# Designing a minibinder against a WYL domain-containing protein

The target was a WYL domain-containing protein from Bacillales, of which the sequence used here may represent a single domain.

Target sequence: MIRQLEHYRRRGCRVEVIYLDRHGRFSQREVVILSIRGGRVRVYCYAKDGIRELIAENILAIMPAKGIAS

The site lay largely on the target's β-strands, which presented the nonpolar side chains I18, L20, F26, L60, A61 and M63. Around them were Q28, the loop residue R22, and the helical residues E57 and N58. The 92-residue binder faced this surface mainly with its first helix and its first and fourth strands.

Starting binder: KKWIVNLTVDKRRDKKKRRSSLTIKAKIISEDGTPEREVSSARILSSSSFSAKEQRRAVRRMLRRIRRIIKRLNDDDDDEIFFFLFRYNSSQ

All structures and binding outcomes described here were computed, not measured. Each design added mutations to the parent sequence, the best one found up to that point, and was compared with it. Mutations always refer to the binder.

## 1. Q55N + V59I + L63V

All three mutations fell on the binder's helix. Q55 had rested against target F26, V59 against target F26 and L60, and L63 against target L60 and A61.

Predicted binding was much weaker, and no reliable pose emerged. Although each mutation was conservative, together they may have spoiled the fit of the helix.

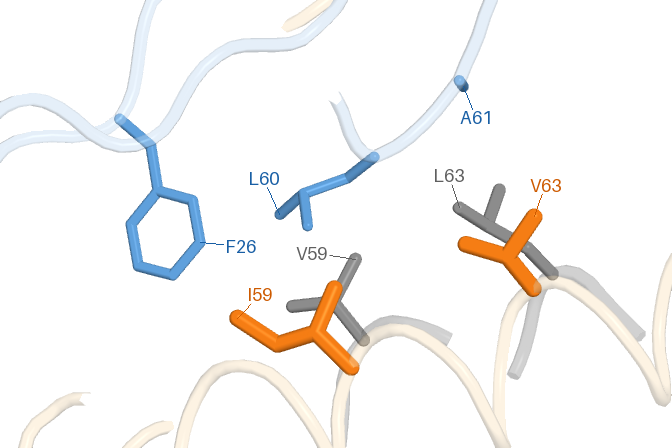
V59I and L63V are laid onto the parent's pose near target F26, L60 and A61, with old side chains gray, new ones orange and target residues blue. Each close-up shows one of several predicted models, with close polar atoms joined by dashes; the text follows the consensus of the predictions, so the two can differ.

## 2. L63F + F84Y + F86L

L63 had touched target L60 and A61. On the fourth strand, F84 had covered target I18, A61 and M63, and F86 target I18, F26, S27 and Q28. Both formed backbone hydrogen bonds to target Q28.

The design came out behind in the prediction. F63 kept the leucine's partners, but the binder shifted, Y84 only grazed the target and L86 lost steady contact. An added hydroxyl and a missing ring probably suited this nonpolar patch poorly.

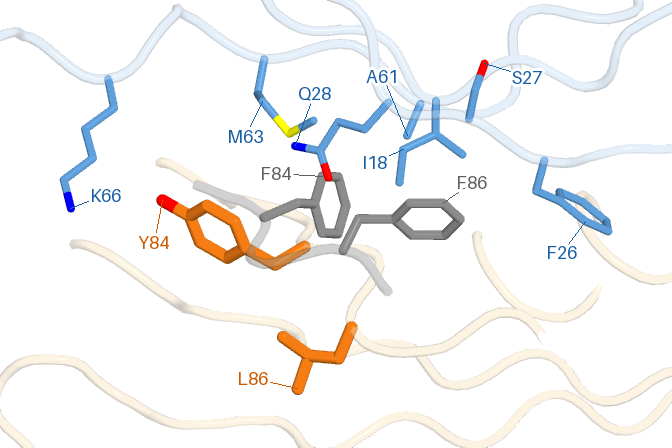
F84Y and F86L are shown with target I18, F26, S27, Q28, A61, M63 and K66.

## 3. A52E + R56G + E80R

A52 had brushed target L20, and E80 target Y8 and P64. The helical R56 had lain against target E57, N58 and L60, forming a salt bridge to E57 and a hydrogen bond to N58.

The combination was computed to be highly unfavorable and gave no dependable pose. Glycine can supply neither of the arginine's polar interactions and tends to destabilize helices, which may have contributed.

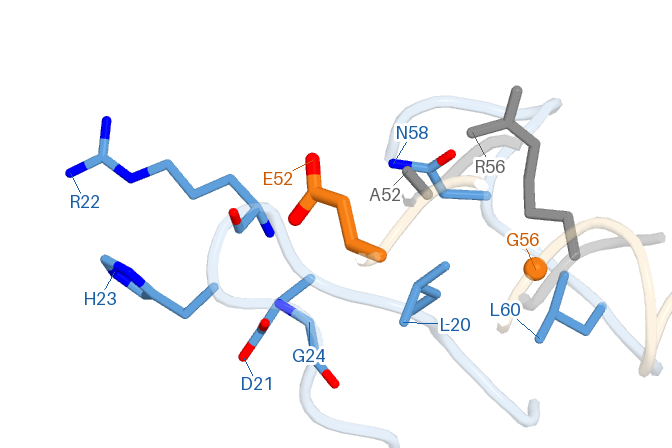
R56G and A52E are shown with target L20, D21, R22, H23, G24, N58 and L60.

## 4. L7M + R56G + F84G

L7, on the first strand, had only skimmed target I18. R56 had held the salt bridge to target E57, and F84 had covered target I18, A61 and M63.

The modelled interface deteriorated. The binder moved, both glycines made only marginal contact, and M7 made none that persisted. New packing elsewhere, including binder F83 on target I18, apparently could not make up for the removal of two large side chains.

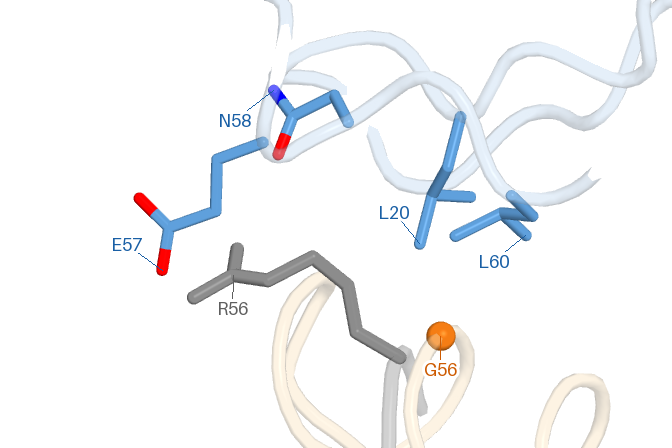
R56G is shown with target L20, E57, N58 and L60.

## 5. R56I + L63M + E80Q

R56 had bonded to target E57 and N58, L63 had contacted target L60 and A61, and the loop residue E80 had barely reached the target.

Predicted affinity was lower. I56 packed against target L20, N58 and L60 but lacked the polar bonds, M63 retained only target A61, and Q80 had no stable partner. Nonpolar contact at position 56 seemed a poor substitute for charge pairing.

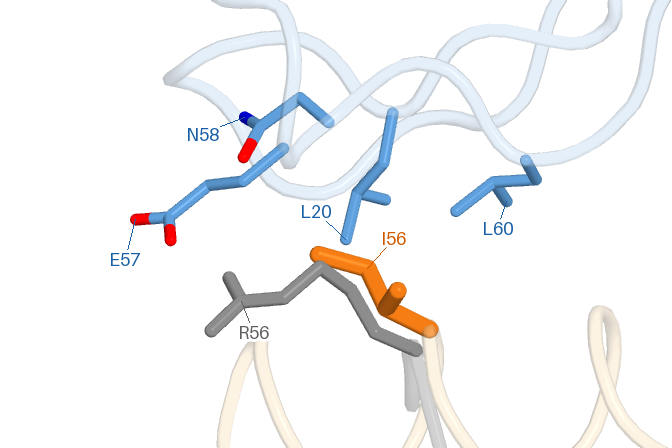
R56I is shown with target L20, E57, N58 and L60.

## 6. K11R + F83M + L85F

K11, on the first strand, had donated a hydrogen bond to the backbone of target G24. F83 had leaned on target A65 and K66, while L85 had no regular contact.

This design fell far behind in the prediction. R11 lost the hydrogen bond, M83 merely grazed target M63, and F85 remained unengaged. Binder L63 and F82 also lost packing, so the cost may have been spread across the interface.

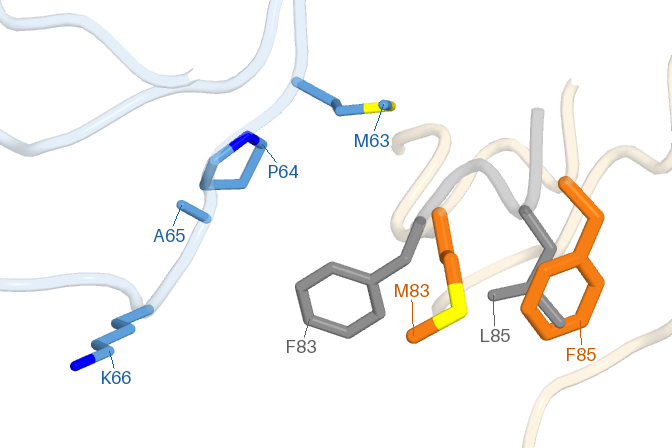
F83M and L85F are shown with target M63, P64, A65 and K66.

## 7. Q55M + R60K + L85I

Q55 had touched target F26. R60 had packed against target L60 and hydrogen-bonded to the backbone of target E57, and L85 had no lasting partner.

The mutations were computed to be unfavorable. Locally little seemed amiss: K60 preserved the arginine's interactions, M55 added target G24, and I85 stayed out of contact. The explanation may lie elsewhere, since binder K11 lost its bond to target G24 and binder F82 left target M63.

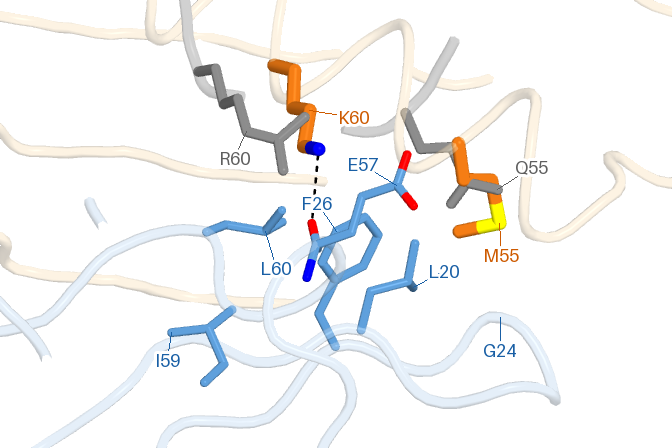
R60K and Q55M are shown with target L20, G24, F26, E57, I59 and L60.

## 8. R13Y + I28V + A52L

The binder's strand residues R13 and I28 had made no steady contact with the target. A52, on the helix, had just reached target L20.

Predicted binding was stronger, and this design became the parent sequence. L52 packed against target L20 and R22, although binder F82 lost target M63. Y13 and V28 stayed off the interface. The longer side chain plausibly covered nonpolar surface that alanine had left open, but its effect was not isolated.

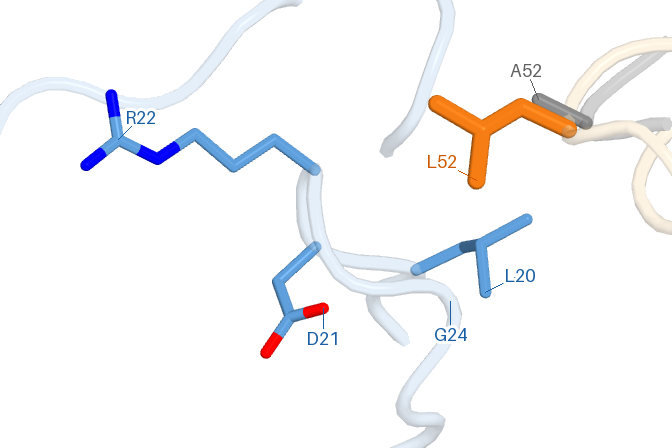
A52L is shown with target L20, D21, R22 and G24.

## 9. Q55W + R56K + F84W

Q55 had lain on target F26, R56 had paired with target E57 and N58, and F84 had contacted target I18, A61 and M63.

Predicted affinity was far lower, with no well-defined pose, and the parent from design 8 was kept. The tryptophans may have been too bulky. Lysine also keeps arginine's charge without reproducing its reach or hydrogen-bonding geometry.

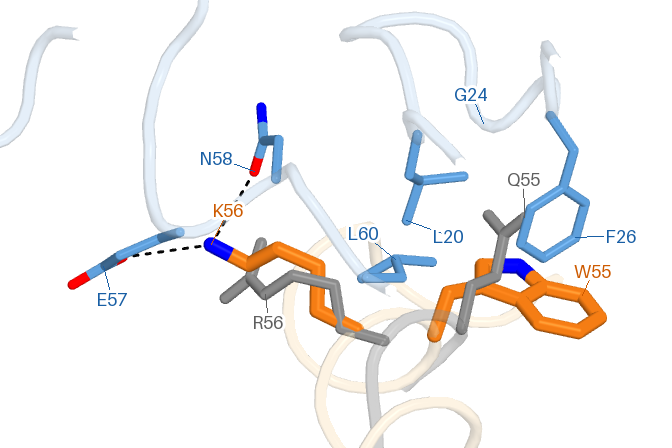
R56K and Q55W are shown with target L20, G24, F26, E57, N58 and L60.

## 10. V9I + Q55L + K71R

V9 on the first strand and Q55 on the helix had both rested on target F26. K71, further along the helix, had no consistent contact.

The modelled interface improved, and all three mutations were carried forward. I9 stayed on target F26, L55 spanned target L20, G24 and F26, and R71 remained unengaged. Leucine probably suited this nonpolar surface better than an amide did. Methionine had reached target G24 and F26 but not L20 in design 7, so side-chain shape may also have mattered.

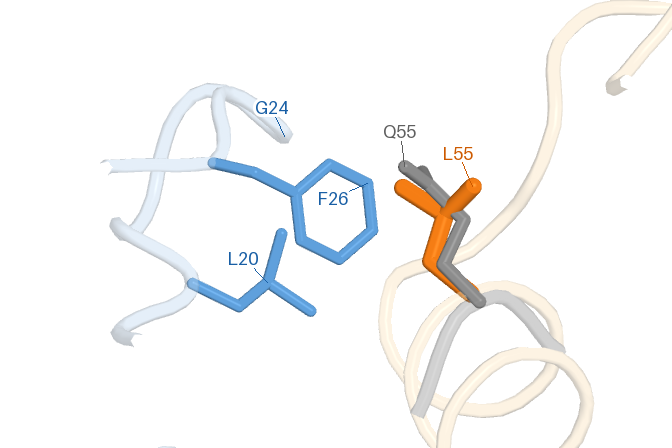
Q55L is shown with target L20, G24 and F26.

## 11. L55A + F84W + F86Y

L55 had covered target L20, G24 and F26. F84 had met target I18, A61 and M63, and F86 target I18, F26, S27 and Q28.

The result was weaker predicted binding. A55 scarcely touched its former partners, W84 moved to target E16, and Y86 lost steady contact. Binder F83 now bonded to target Q28 through the backbone and binder L85 met target F26, suggesting that the strand had slipped to accommodate the larger aromatics.

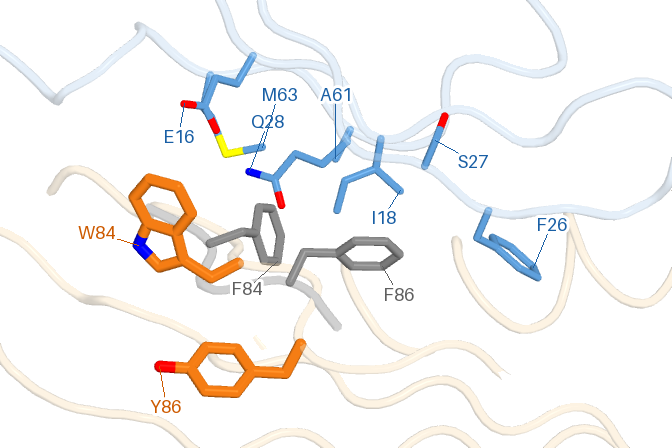
F84W and F86Y are shown with target E16, I18, F26, S27, Q28, A61 and M63.

## 12. R56L + L85I + Y88A

R56 had bonded to target E57 and N58, and L85 had brushed target K66. Y88 had packed against target R25 and F26 and hydrogen-bonded to the backbone of target G24.

The prediction placed this design behind its parent. L56 made only packing contacts, with target L20, N58 and L60, while A88 barely reached target F26 and I85 had no partner. Lost polar bonds at both 56 and 88 were a likely cause.

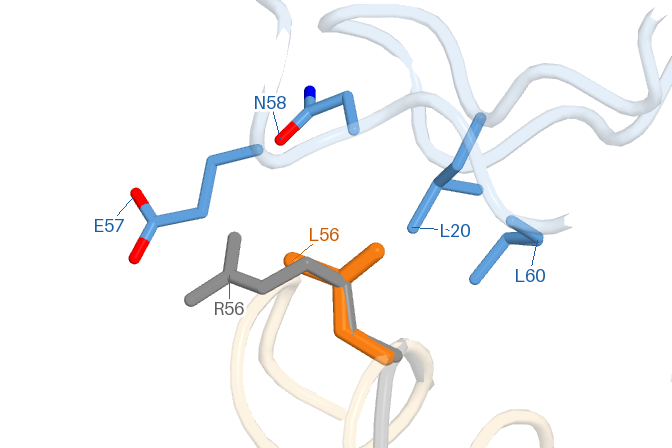
R56L is shown with target L20, E57, N58 and L60.

## 13. I9Q + L55R + Y88F

I9, L55 and Y88 had all contacted target F26. L55 had also touched target L20 and G24, while Y88 had touched target R25 and bonded to the G24 backbone.

These mutations were computed to be strongly unfavorable, and the binder found no convincing pose. Placing an amide and a charge beside the target's aromatic ring probably disrupted the nonpolar cluster, and the tyrosine hydroxyl was removed as well.

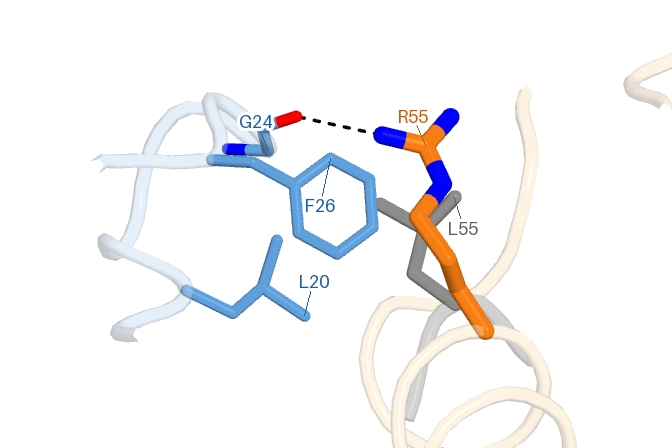
L55R is shown with target L20, G24 and F26.

## 14. R56P + L63K + F84L

R56 had formed the salt bridge to target E57, L63 had rested on target L60, and F84 had lain across target I18, A61 and M63.

Predicted affinity dropped sharply, and the pose was uncertain. Proline tends to break helices, lysine brought a charge to a nonpolar contact, and leucine offered less surface than phenylalanine. Any of these could have contributed.

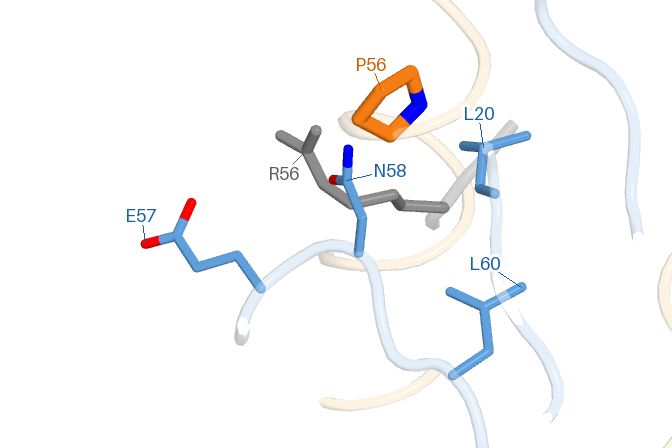
R56P is shown with target L20, E57, N58 and L60.

## 15. S49K + F50L + L63I

S49 and F50, in the loop before the helix, had no persistent contact with the target. L63 had packed against target L60.

The design came out ahead in the prediction and replaced the parent sequence. I63 settled on target A61 instead, and binder F84 regained a backbone hydrogen bond to target Q28 that the parent lacked. K49 and L50 stayed clear of the target. A subtle reseating of helix and strand may have helped, though the contacts do not reveal which mutation was responsible.

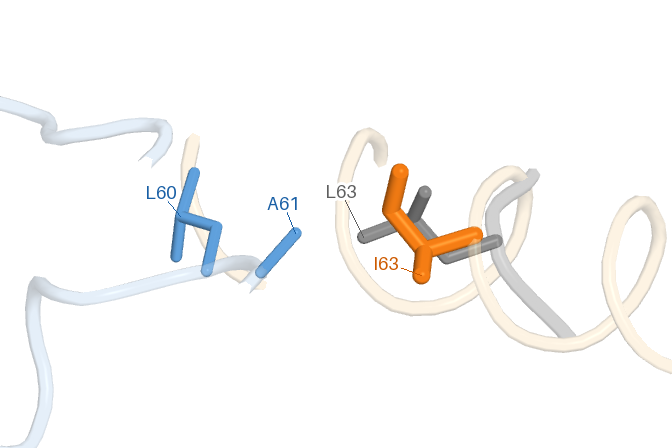
L63I is shown with target L60 and A61.

## 16. G33R + I66T + R67E

Neither the binder's loop residue G33 nor its helical I66 had engaged the target. R67 had lightly touched target Q4 and I62.

Predicted binding was weaker. None of the new residues made steady contact, yet binder R56 lost target L60, F83 lost target K66, and Y88 lost its bond to target G24. The effect was presumably indirect, perhaps through the binder's own packing.

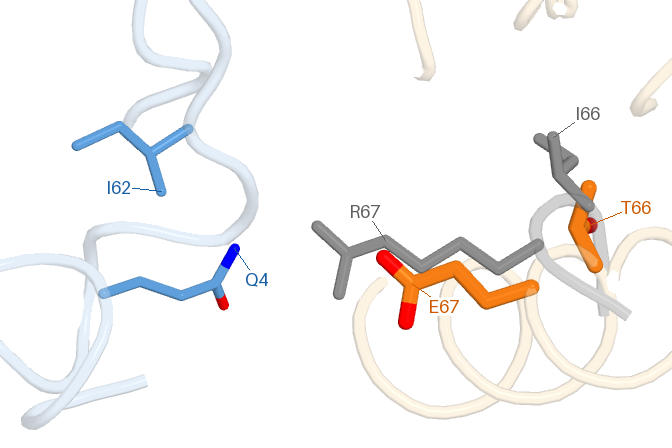
R67E and I66T are shown with target Q4 and I62.

## 17. R56S + F83D + F86V

R56 had bonded to target E57 and N58, F83 had leaned on target K66, and F86 had spanned target I18, F26, S27 and Q28.

The modelled interface deteriorated severely. S56 and D83 hardly touched the target, and the aspartate formed no salt bridge to target K66. V86 kept target I18 and Q28, with a backbone hydrogen bond to the latter, but lost F26 and S27. The smaller side chains probably left too much of the site uncovered.

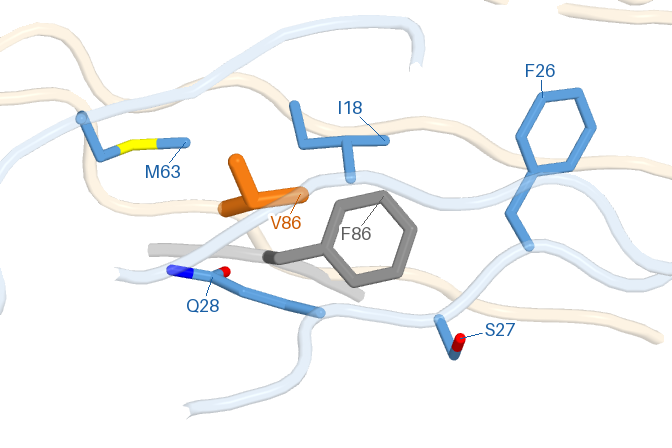
F86V is shown with target I18, F26, S27, Q28 and M63.

## 18. L55K + R56F + F84E

L55 had lain on target L20, G24 and F26, and R56 had paired with target E57. F84 had covered target I18 and M63 while bonding to Q28 through the backbone.

Predicted affinity was much lower, and no trustworthy pose was obtained. The likely problem was reversed polarity, with charges facing nonpolar patches and an aromatic ring facing the target's glutamate.

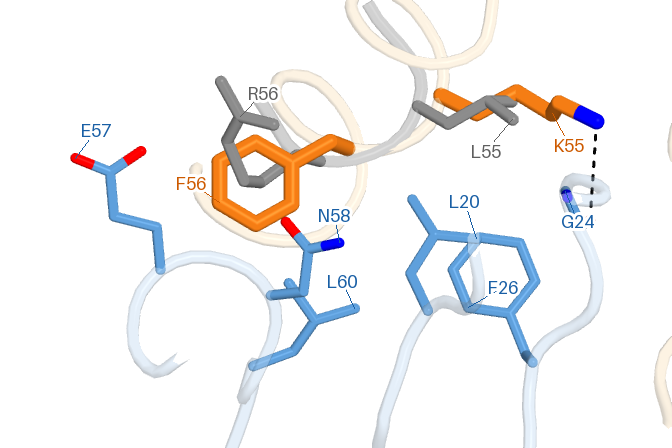
R56F and L55K are shown with target L20, G24, F26, E57, N58 and L60.

## The final design

Design 15 was the best overall, combining the mutations of designs 8, 10 and 15: V9I + R13Y + I28V + S49K + F50L + A52L + Q55L + L63I + K71R. Its predicted binding was far stronger than that of the starting binder, and its interface was modelled with confidence.

Final sequence: KKWIVNLTIDKRYDKKKRRSSLTIKAKVISEDGTPEREVSSARILSSSKLSLKELRRAVRRMIRRIRRIIRRLNDDDDDEIFFFLFRYNSSQ

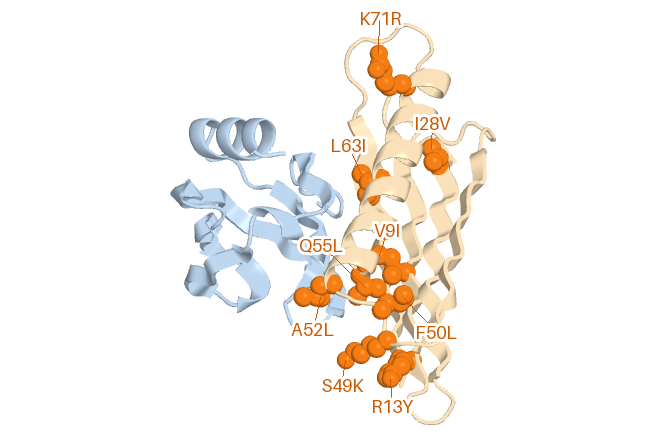
The final complex is shown with the target pale blue, the binder pale orange and the side chains that differ from the start as orange spheres.

## What the target asks of a binder

Because mutations always came in groups, preferences at single positions remain inferences. The predictions favored aliphatic side chains around target L20 and F26, with leucine at binder positions 52 and 55, isoleucine at 9 and valine at 59, and isoleucine at 63 against target A61.

They also favored keeping R56, paired with target E57 and N58, and F84 and F86 over target I18, with the strand's backbone bonded to target Q28. Every design that replaced any of these three fell behind. Binder F82 and F83 extended the packing to target M63 and K66, while K11 and Y88 bonded to the backbone of target G24, and R60 to that of target E57.

The predictions disfavored charges on the nonpolar patches, glycine or proline at position 56, and either larger or smaller replacements for the strand phenylalanines at 84 and 86.